# Minibinder mutations against a Hit-like protein

The target is a Hit-like protein involved in cell-cycle regulation.

Target sequence: MINDEVSTMDNCIFCKIVAGQIPSAKVYEDHETFAFLDIAPANKGHCLVVPKKHMATVEEAAPEALAAMMRAAKKVARAISSAQGNTAYNIVVNNGREAGQIVFHLHLHVIPRYADDELVIDWERAKRRAKYASGEIEQVRLAIGKFL

Starting binder sequence: MSPAEMRRKIRNAIPFVKKRIKEAGPEEFDEAEYMIDRLEHVIKENGGDPKFLRAAAALRRMLKAKQ

A model of the two together, with the target as the first chain:
Amino acid sequence: MINDEVSTMDNCIFCKIVAGQIPSAKVYEDHETFAFLDIAPANKGHCLVVPKKHMATVEEAAPEALAAMMRAAKKVARAISSAQGNTAYNIVVNNGREAGQIVFHLHLHVIPRYADDELVIDWERAKRRAKYASGEIEQVRLAIGKFL
Amino acid sequence: MSPAEMRRKIRNAIPFVKKRIKEAGPEEFDEAEYMIDRLEHVIKENGGDPKFLRAAAALRRMLKAKQ
Repeated sequence: MINDEVSTMDNCIFCKIVAGQIPSAKVYEDHETFAFLDIAPANKGHCLVVPKKHMATVEEAAPEALAAMMRAAKKVARAISSAQGNTAYNIVVNNGREAGQIVFHLHLHVIPRYADDELVIDWERAKRRAKYASGEIEQVRLAIGKFL
Repeated sequence: MSPAEMRRKIRNAIPFVKKRIKEAGPEEFDEAEYMIDRLEHVIKENGGDPKFLRAAAALRRMLKAKQ
């Protein structure tokens, strides 16, 4: 078949999950997105939100697909909070191997957070912080701006 | 989903994961590990059939041998 759309990849485990060929704990589905529980959760209720079409990374997704994923993540986060009682959550995208992406099918993590849960996923508590030299932040701002 | 349909899906998932392990290079070992973990999870949540658990253990040994 000539590719009119990017859809299921035979070698992708998330595509198999979306197709129902590998079982999952599904929590949400619409025309564009599928959401299921992570089997090694950071906190109970940790959910993955994926596009049904195969897209490896953010760069491969049309803006509309990213919007659909975020809309689904919002619904899922609300449902998690109602069921689990958390008042906070993270929505995280690990985009690329160096950012910790393991499965190359784009996915958002929705992670419920609890007081004193000791989960550390923000740079405010990280031991390593980068520091700009004098004038360097402006140079970086200009360099990035050349491509926007 | 019926128990028979679930067993069929587990049975079909095993060769899929095996192929992915055989084809995996070093950068893909974490993804292969995740696939085994998911298969094992599904097996345990659906009766823990010892035949399937032995198959998952064999897949994990196969991946470890490549590392």

All structures and outcomes here come from computer prediction, with nothing measured in a lab.

## Design 1: Met35Leu

Met35Leu, in the binder's second helix, is expected to hurt badly. Both side chains rest on target Ile13, so the direct contact does not explain the loss. Elsewhere, binder Ala13 and Arg38 lose target Ile22, and binder Tyr34 loses target Ile39. The starting design remains the running best.

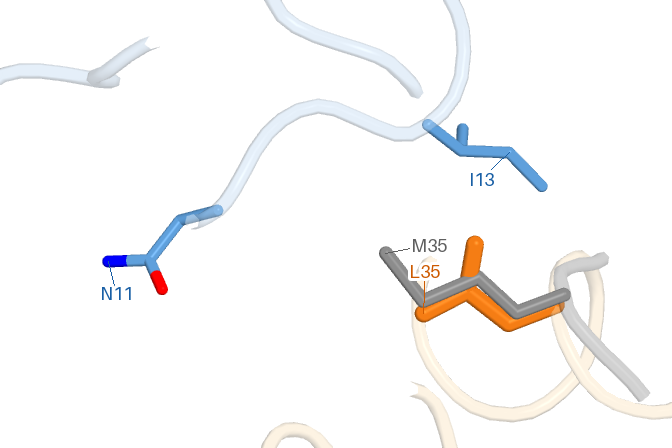
Met35Leu near target Asn11 and Ile13, with the old side chain gray, the new one orange and target residues blue. The close-ups each come from a single predicted structure, whose polar contacts are dashed; a bond that most other predictions lack is treated as absent in the text.

## Design 2: Phe16Met

Phe16Met, in the first helix, brings a large predicted loss. The phenyl ring covers target Asn11, Ile13, Lys16 and Ile22, whereas methionine keeps only Lys16. A thin, flexible chain probably cannot replace a broad ring on this patch. The mutation is dropped.

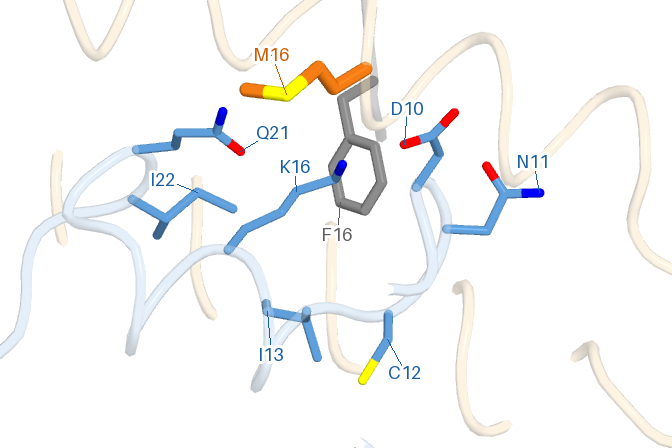
Phe16Met with target Asn11, Ile13, Lys16 and Ile22.

## Design 3: Val42Ile

Val42Ile makes no real predicted difference. Both residues meet target Pro23 from the second helix, and binder Arg38 loses target Ile22. The extra carbon finds no new partner, and valine stays.

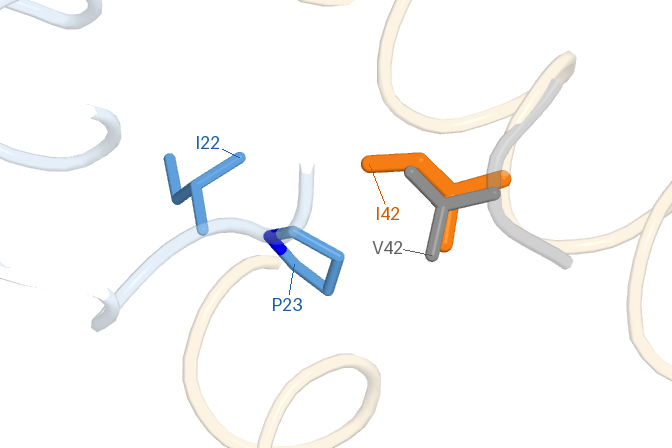
Val42Ile beside target Ile22 and Pro23.

## Design 4: Phe16Trp

Phe16Trp is expected to help. Tryptophan keeps all of phenylalanine's partners, adds target Cys12 and hydrogen-bonds to the backbone of target Asp10. Its wider ring and donor NH probably outweigh the weakened contact between binder Ala13 and target Ile22. This becomes the running best.

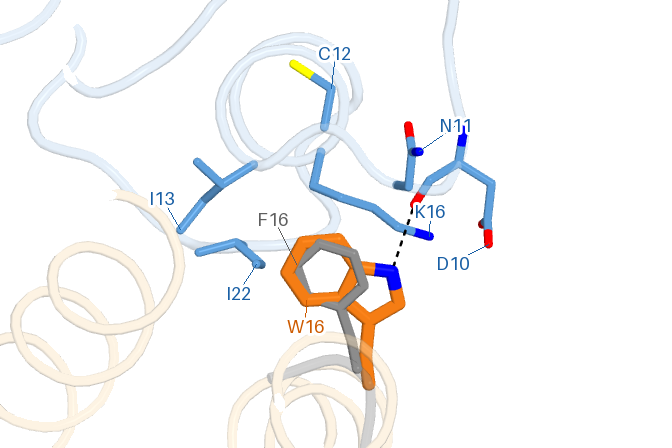
Phe16Trp against target Asp10, Asn11, Cys12, Ile13, Lys16 and Ile22.

## Design 5: Ala13Met

With Ala13Met, the prediction stays about level. Methionine reaches from the first helix to lie on target Ile22, which alanine only grazes, but binder Arg38 loses target Phe36. The two changes may offset each other, and the mutation is not kept.

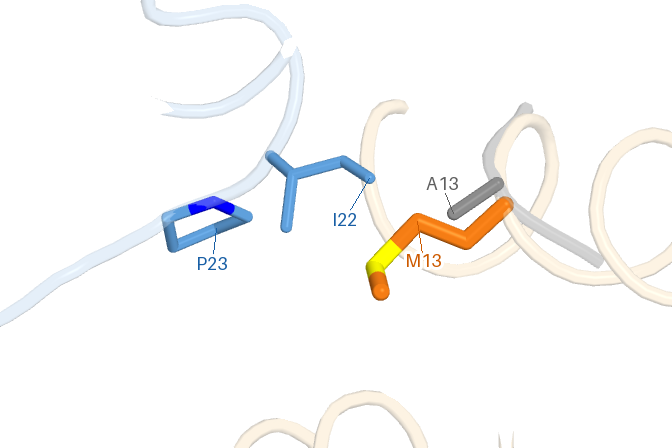
Ala13Met near target Ile22 and Pro23.

## Design 6: Lys9Thr, Trp16Asn, His41Trp

Lys9Thr, Trp16Asn and His41Trp together produce a large predicted loss. The binder cannot be placed reliably, so the new contacts are unknown. In the running best, Lys9 hydrogen-bonds to the target Gly20 backbone and leans on target Pro23, while His41 touches target Ile39. Losing the Trp16 ring is a plausible cause, though not an isolated one. None is kept.

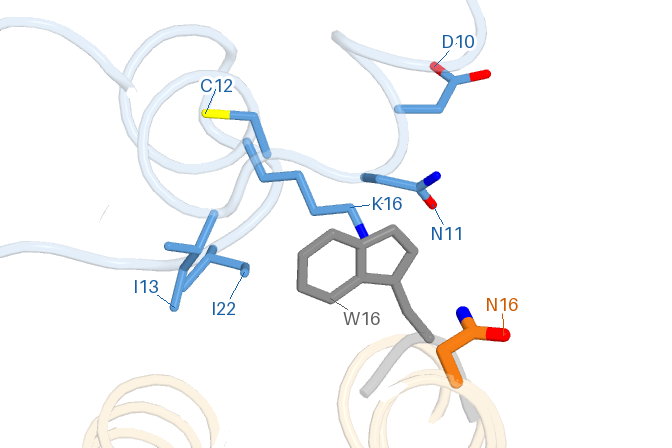
Trp16Asn with the target patch around Asn11, Ile13 and Ile22.

## Design 7: Lys9Phe, Asp30Ser, Glu31Leu

The combination of Lys9Phe, Asp30Ser and Glu31Leu is expected to hurt severely and is discarded. Again, no dependable binding arrangement emerges. Phenylalanine has no side-chain donor for target Gly20. The other mutations replace second-helix acids that lie on target Ile102 and, for Glu31, Val103. Any of these could matter.

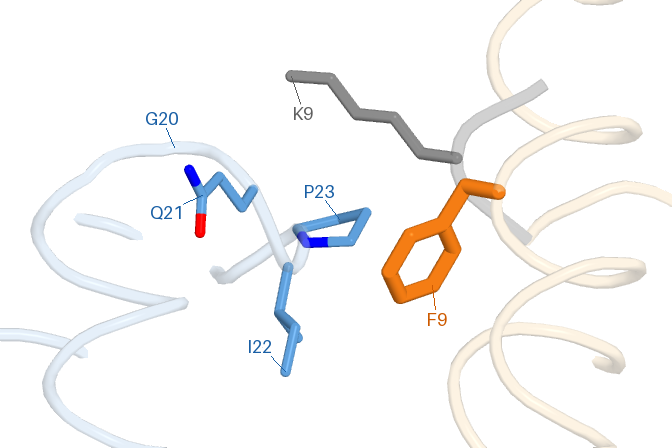
Lys9Phe near target Gly20, Gln21, Ile22 and Pro23.

## Design 8: Glu27Ser

Glu27Ser leaves the prediction essentially unchanged. Serine gives up the salt bridge to target Arg97 but retains the backbone hydrogen bond to it. The charge pair therefore seems to contribute little at this end of the second helix. The running best keeps Glu27.

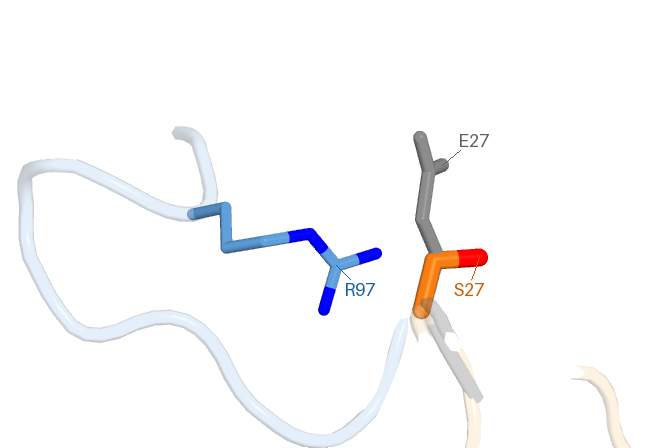
Glu27Ser next to target Arg97.

## Design 9: Arg20Gln, Met35Leu, Arg38Trp

A predicted loss follows Arg20Gln, Met35Leu and Arg38Trp. Gln20 and Leu35 keep target Asn11 and Ile13, respectively. Trp38 retains target Ile13, Ile17, Phe36 and Ile39, trades Ile22 for Ser24, and hydrogen-bonds to the Pro23 backbone. Binder Tyr34 loses target Ile39. Since Met35Leu is unfavorable alone, tryptophan need not be at fault. The set is dropped.

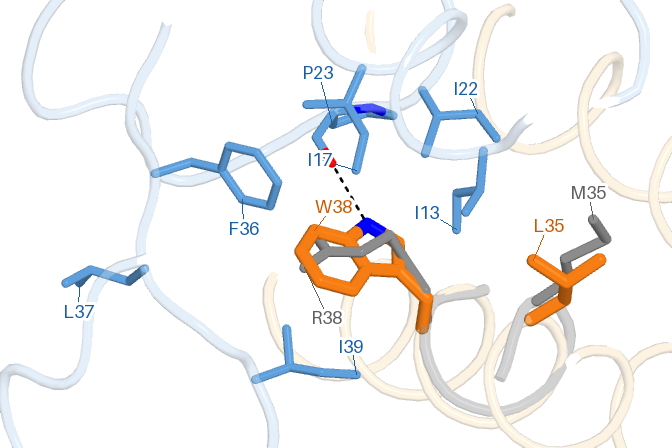
Arg38Trp and Met35Leu with target Ile13, Ile17, Pro23, Phe36 and Ile39.

## Design 10: Asp30Gln, Glu31Asp, Val42Ala

Asp30Gln, Glu31Asp and Val42Ala are expected to hurt. Gln30 and Ala42 keep target Ile102 and Pro23, respectively, but the shorter Asp31 only skims target Ile102, Val103 and Ile13. Binder Lys9, Tyr34 and Arg38 each lose a contact too. Shortening side chains may loosen the fit, and the running best stands.

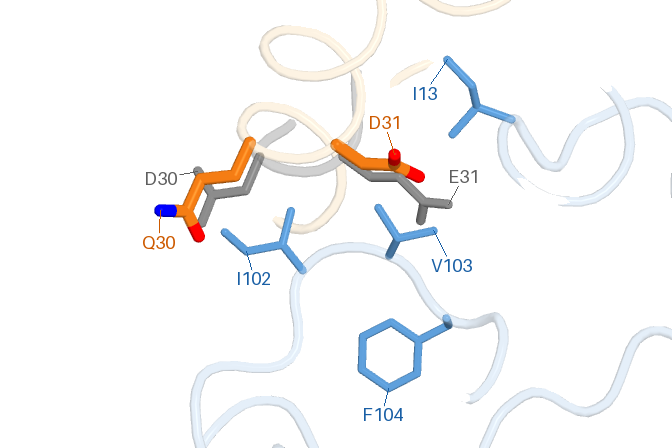
Glu31Asp and Asp30Gln near target Ile13, Ile102, Val103 and Phe104.

## Design 11: Ala13Phe, Glu23Gln, Arg38Tyr

Ala13Phe, Glu23Gln and Arg38Tyr deliver a predicted gain. Phe13 settles onto target Ile22, while binder position 23 has no stable target contact before or after. Tyr38 keeps target Ile13, Ile17, Ile22 and Ile39, gives up Phe36, and hydrogen-bonds to the Pro23 backbone. Binder Tyr34 loses target Ile39.

Aromatic rings plausibly suit this isoleucine-rich surface better than a small methyl group and a charged arginine, though the credit cannot be divided. All three mutations enter the running best.

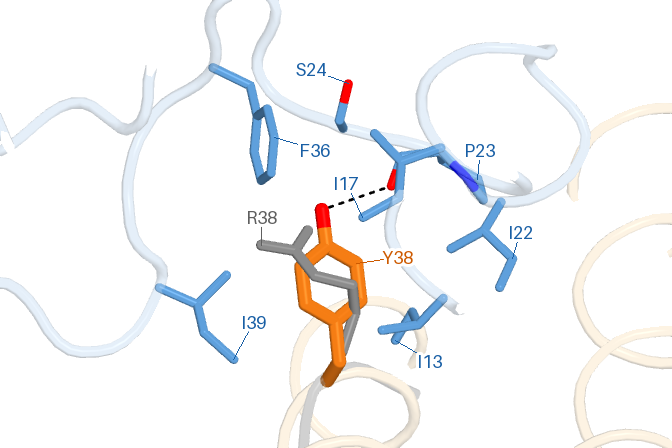
Arg38Tyr among target Ile13, Ile17, Ile22, Pro23, Phe36 and Ile39.

## Design 12: Phe13Val, Trp16Met, Glu27Asp

Phe13Val, Trp16Met and Glu27Asp amount to a predicted loss. Val13 still meets target Ile22, and Asp27 keeps only the backbone bond to target Arg97. Met16 touches just target Lys16 and Gln21, forfeiting the Asp10 hydrogen bond. Binder Gln23 gains a hydrogen bond to target Asn11. As in Design 2, the missing ring at 16 is the likely problem. None carries forward.

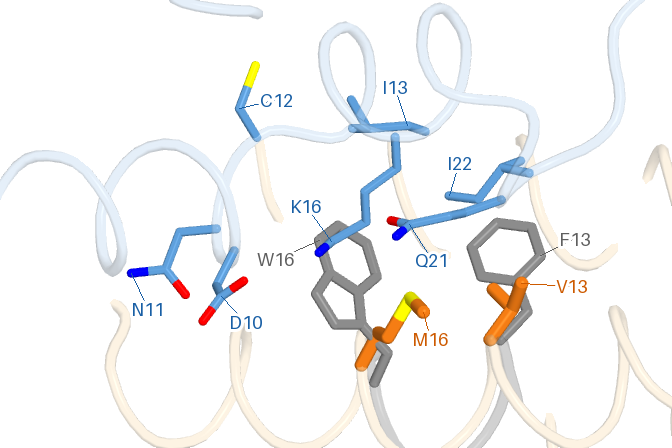
Trp16Met and Phe13Val near target Asp10, Ile13, Lys16, Gln21 and Ile22.

## Design 13: Lys9Gln, Phe13Leu, Arg20Phe

Together, Lys9Gln, Phe13Leu and Arg20Phe are expected to hurt. Gln9 preserves the bond to target Gly20 but shifts from target Pro23 to Gln21. Leu13 and Phe20 keep target Ile22 and Asn11, respectively. Such similar contacts do not reveal a cause, and the running best is unchanged.

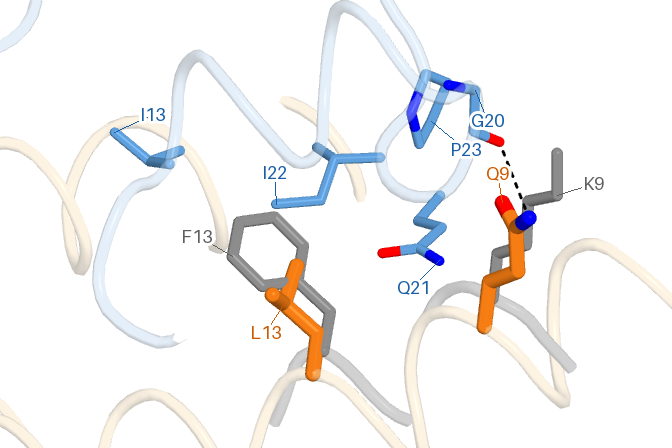
Lys9Gln and Phe13Leu near target Gly20, Gln21, Ile22 and Pro23.

## Design 14: Arg20Glu, Glu27Asn, Asp37Val

Arg20Glu, Glu27Asn and Asp37Val come out roughly neutral in the prediction. Glu20 still touches target Asn11 despite the reversed charge. Asn27 loses the salt bridge but keeps the backbone bond to target Arg97, and Val37, like aspartate, only brushes target Ile39. These positions appear tolerant, but the mutations are not adopted.

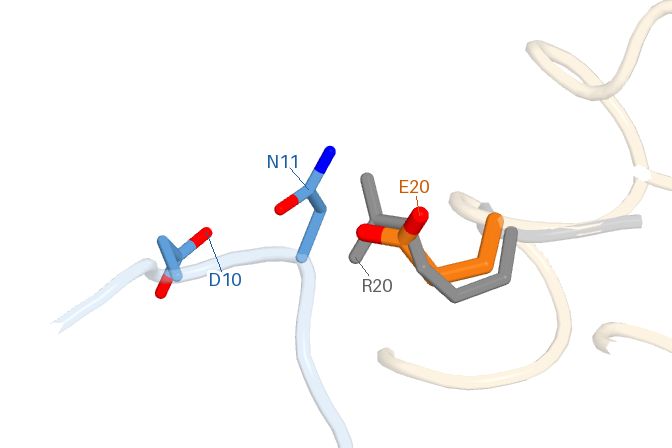
Arg20Glu beside target Asp10 and Asn11.

## Design 15: Tyr34Phe, Tyr38Ala, Val42Glu

Tyr34Phe, Tyr38Ala and Val42Glu cause a steep predicted loss and are discarded. Phe34 retains target Ile13, Phe14 and Val103, and Glu42 still meets target Pro23. Ala38, however, loses the hydrogen bond and scarcely reaches target Ile13 and Ile39. Uncovering the isoleucines probably matters most, although a charge beside Pro23 could contribute.

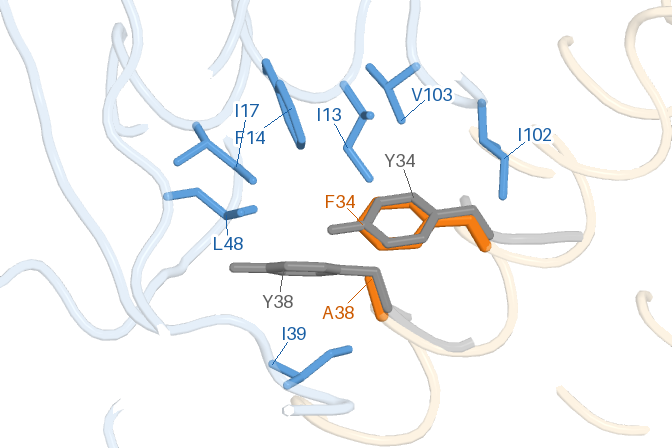
Tyr34Phe and Tyr38Ala with target Ile13, Phe14, Ile17, Ile39 and Val103.

## Design 16: Glu27Lys

Glu27Lys has little predicted effect. The salt bridge to target Arg97 disappears, while the backbone hydrogen bond survives. Tolerance of even a like charge supports the idea that this side chain matters little. Glu27 stays.

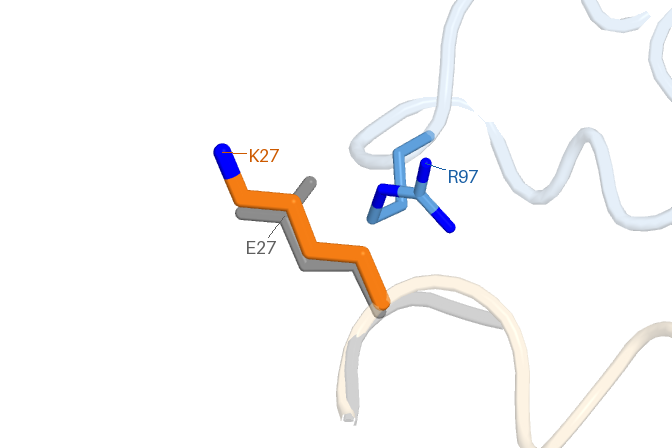
Glu27Lys next to target Arg97.

## Design 17: Met35Val

Met35Val is expected neither to help nor to hurt, and is not kept. Valine maintains the contact with target Ile13. Leucine does too, yet fares far worse in the starting design. The contacts leave this difference unexplained, and the surrounding binder has changed since then.

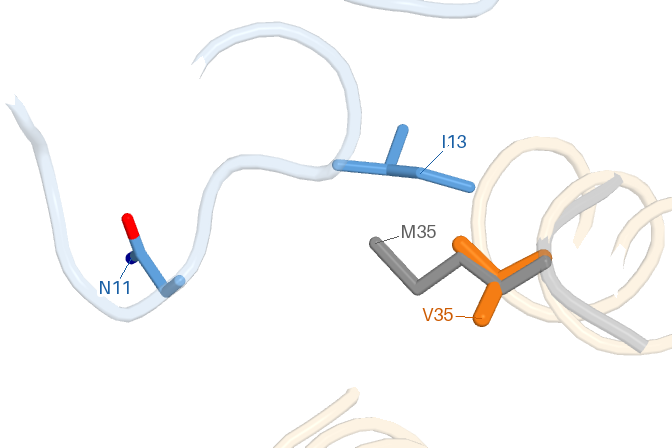
Met35Val near target Asn11 and Ile13.

## Design 18: Asp37Glu

The prediction hardly moves with Asp37Glu. The longer glutamate lies against target Ile39, which aspartate barely reaches. A charged side chain on this hydrophobic residue probably offers little, and Asp37 stays.

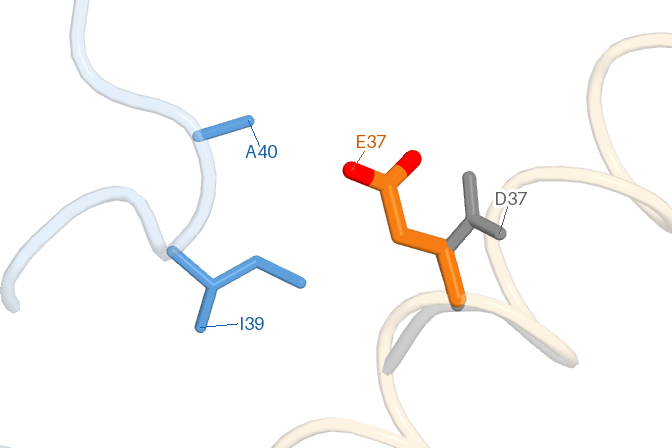
Asp37Glu beside target Ile39 and Ala40.

## Design 19: Phe13Gly, Glu31Lys, Val42Lys

Phe13Gly, Glu31Lys and Val42Lys give a large predicted loss, with no trustworthy placement of the binder. Glycine removes the ring that covered target Ile22 and may weaken the helix. The lysines put positive charges at positions that faced target Ile102, Val103 and Pro23. These effects cannot be separated, and none of the mutations is kept.

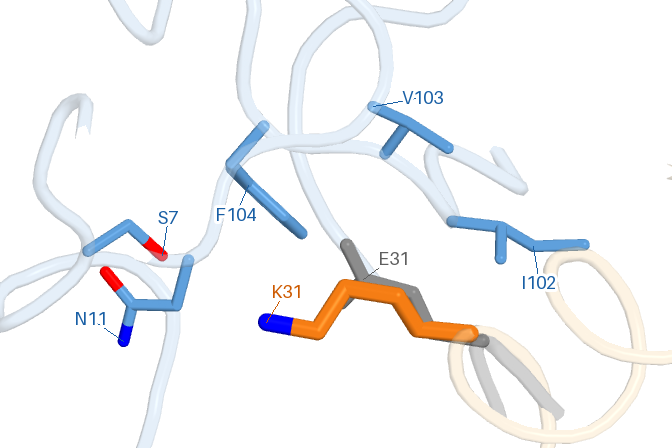
Glu31Lys near target Asn11, Ile102, Val103 and Phe104.

## The final design

Design 11 is the best overall, carrying Ala13Phe, Phe16Trp, Glu23Gln and Arg38Tyr. It shows a large predicted gain over the start, and its interface is modelled with confidence.

Final binder sequence: MSPAEMRRKIRNFIPWVKKRIKQAGPEEFDEAEYMIDYLEHVIKENGGDPKFLRAAAALRRMLKAKQ

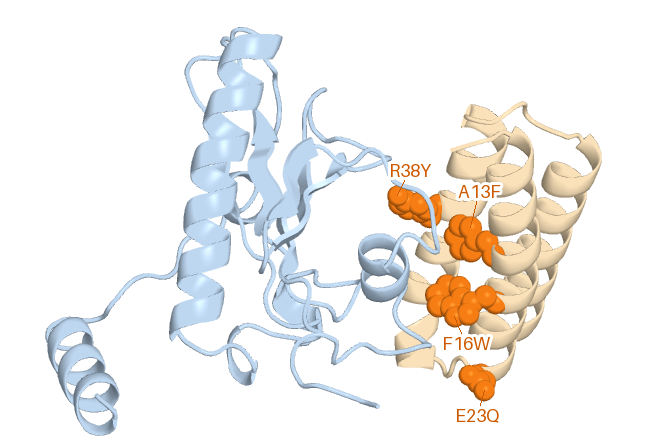
The final complex, with the target pale blue, the binder pale orange and side chains that differ from the start as orange spheres.

## What this target wants from a binder

The predictions favor aromatic side chains over the hydrophobic surface formed by target Ile13, Phe14, Ile17, Ile22 and Ile39. The clearest case is tryptophan at binder position 16, which combines broad packing with a hydrogen bond to the target Asp10 backbone. Binder Tyr38 similarly covers the isoleucines and bonds to the target Pro23 backbone. Its benefit appears only in a combination that includes Phe13 on target Ile22. Binder Tyr34 extends the aromatic cover to target Phe14 and Val103.

Around this core, the predictions favor keeping binder Lys9 by target Gly20, Glu31 along target Ile102 and Val103, and valine or isoleucine at 42 against target Pro23. The evidence for 9 and 31 comes only from combined mutations. Methionine or valine suits 35. Position 27 accepts varied side chains, and 20 and 37 appear fairly tolerant.

The changes to avoid, on these predictions, are removing the ring at 16, leucine at 35, and probably a small residue at 38. Shortening 31, charging 42 and placing glycine at 13 are also suspect, though each occurs only alongside other mutations.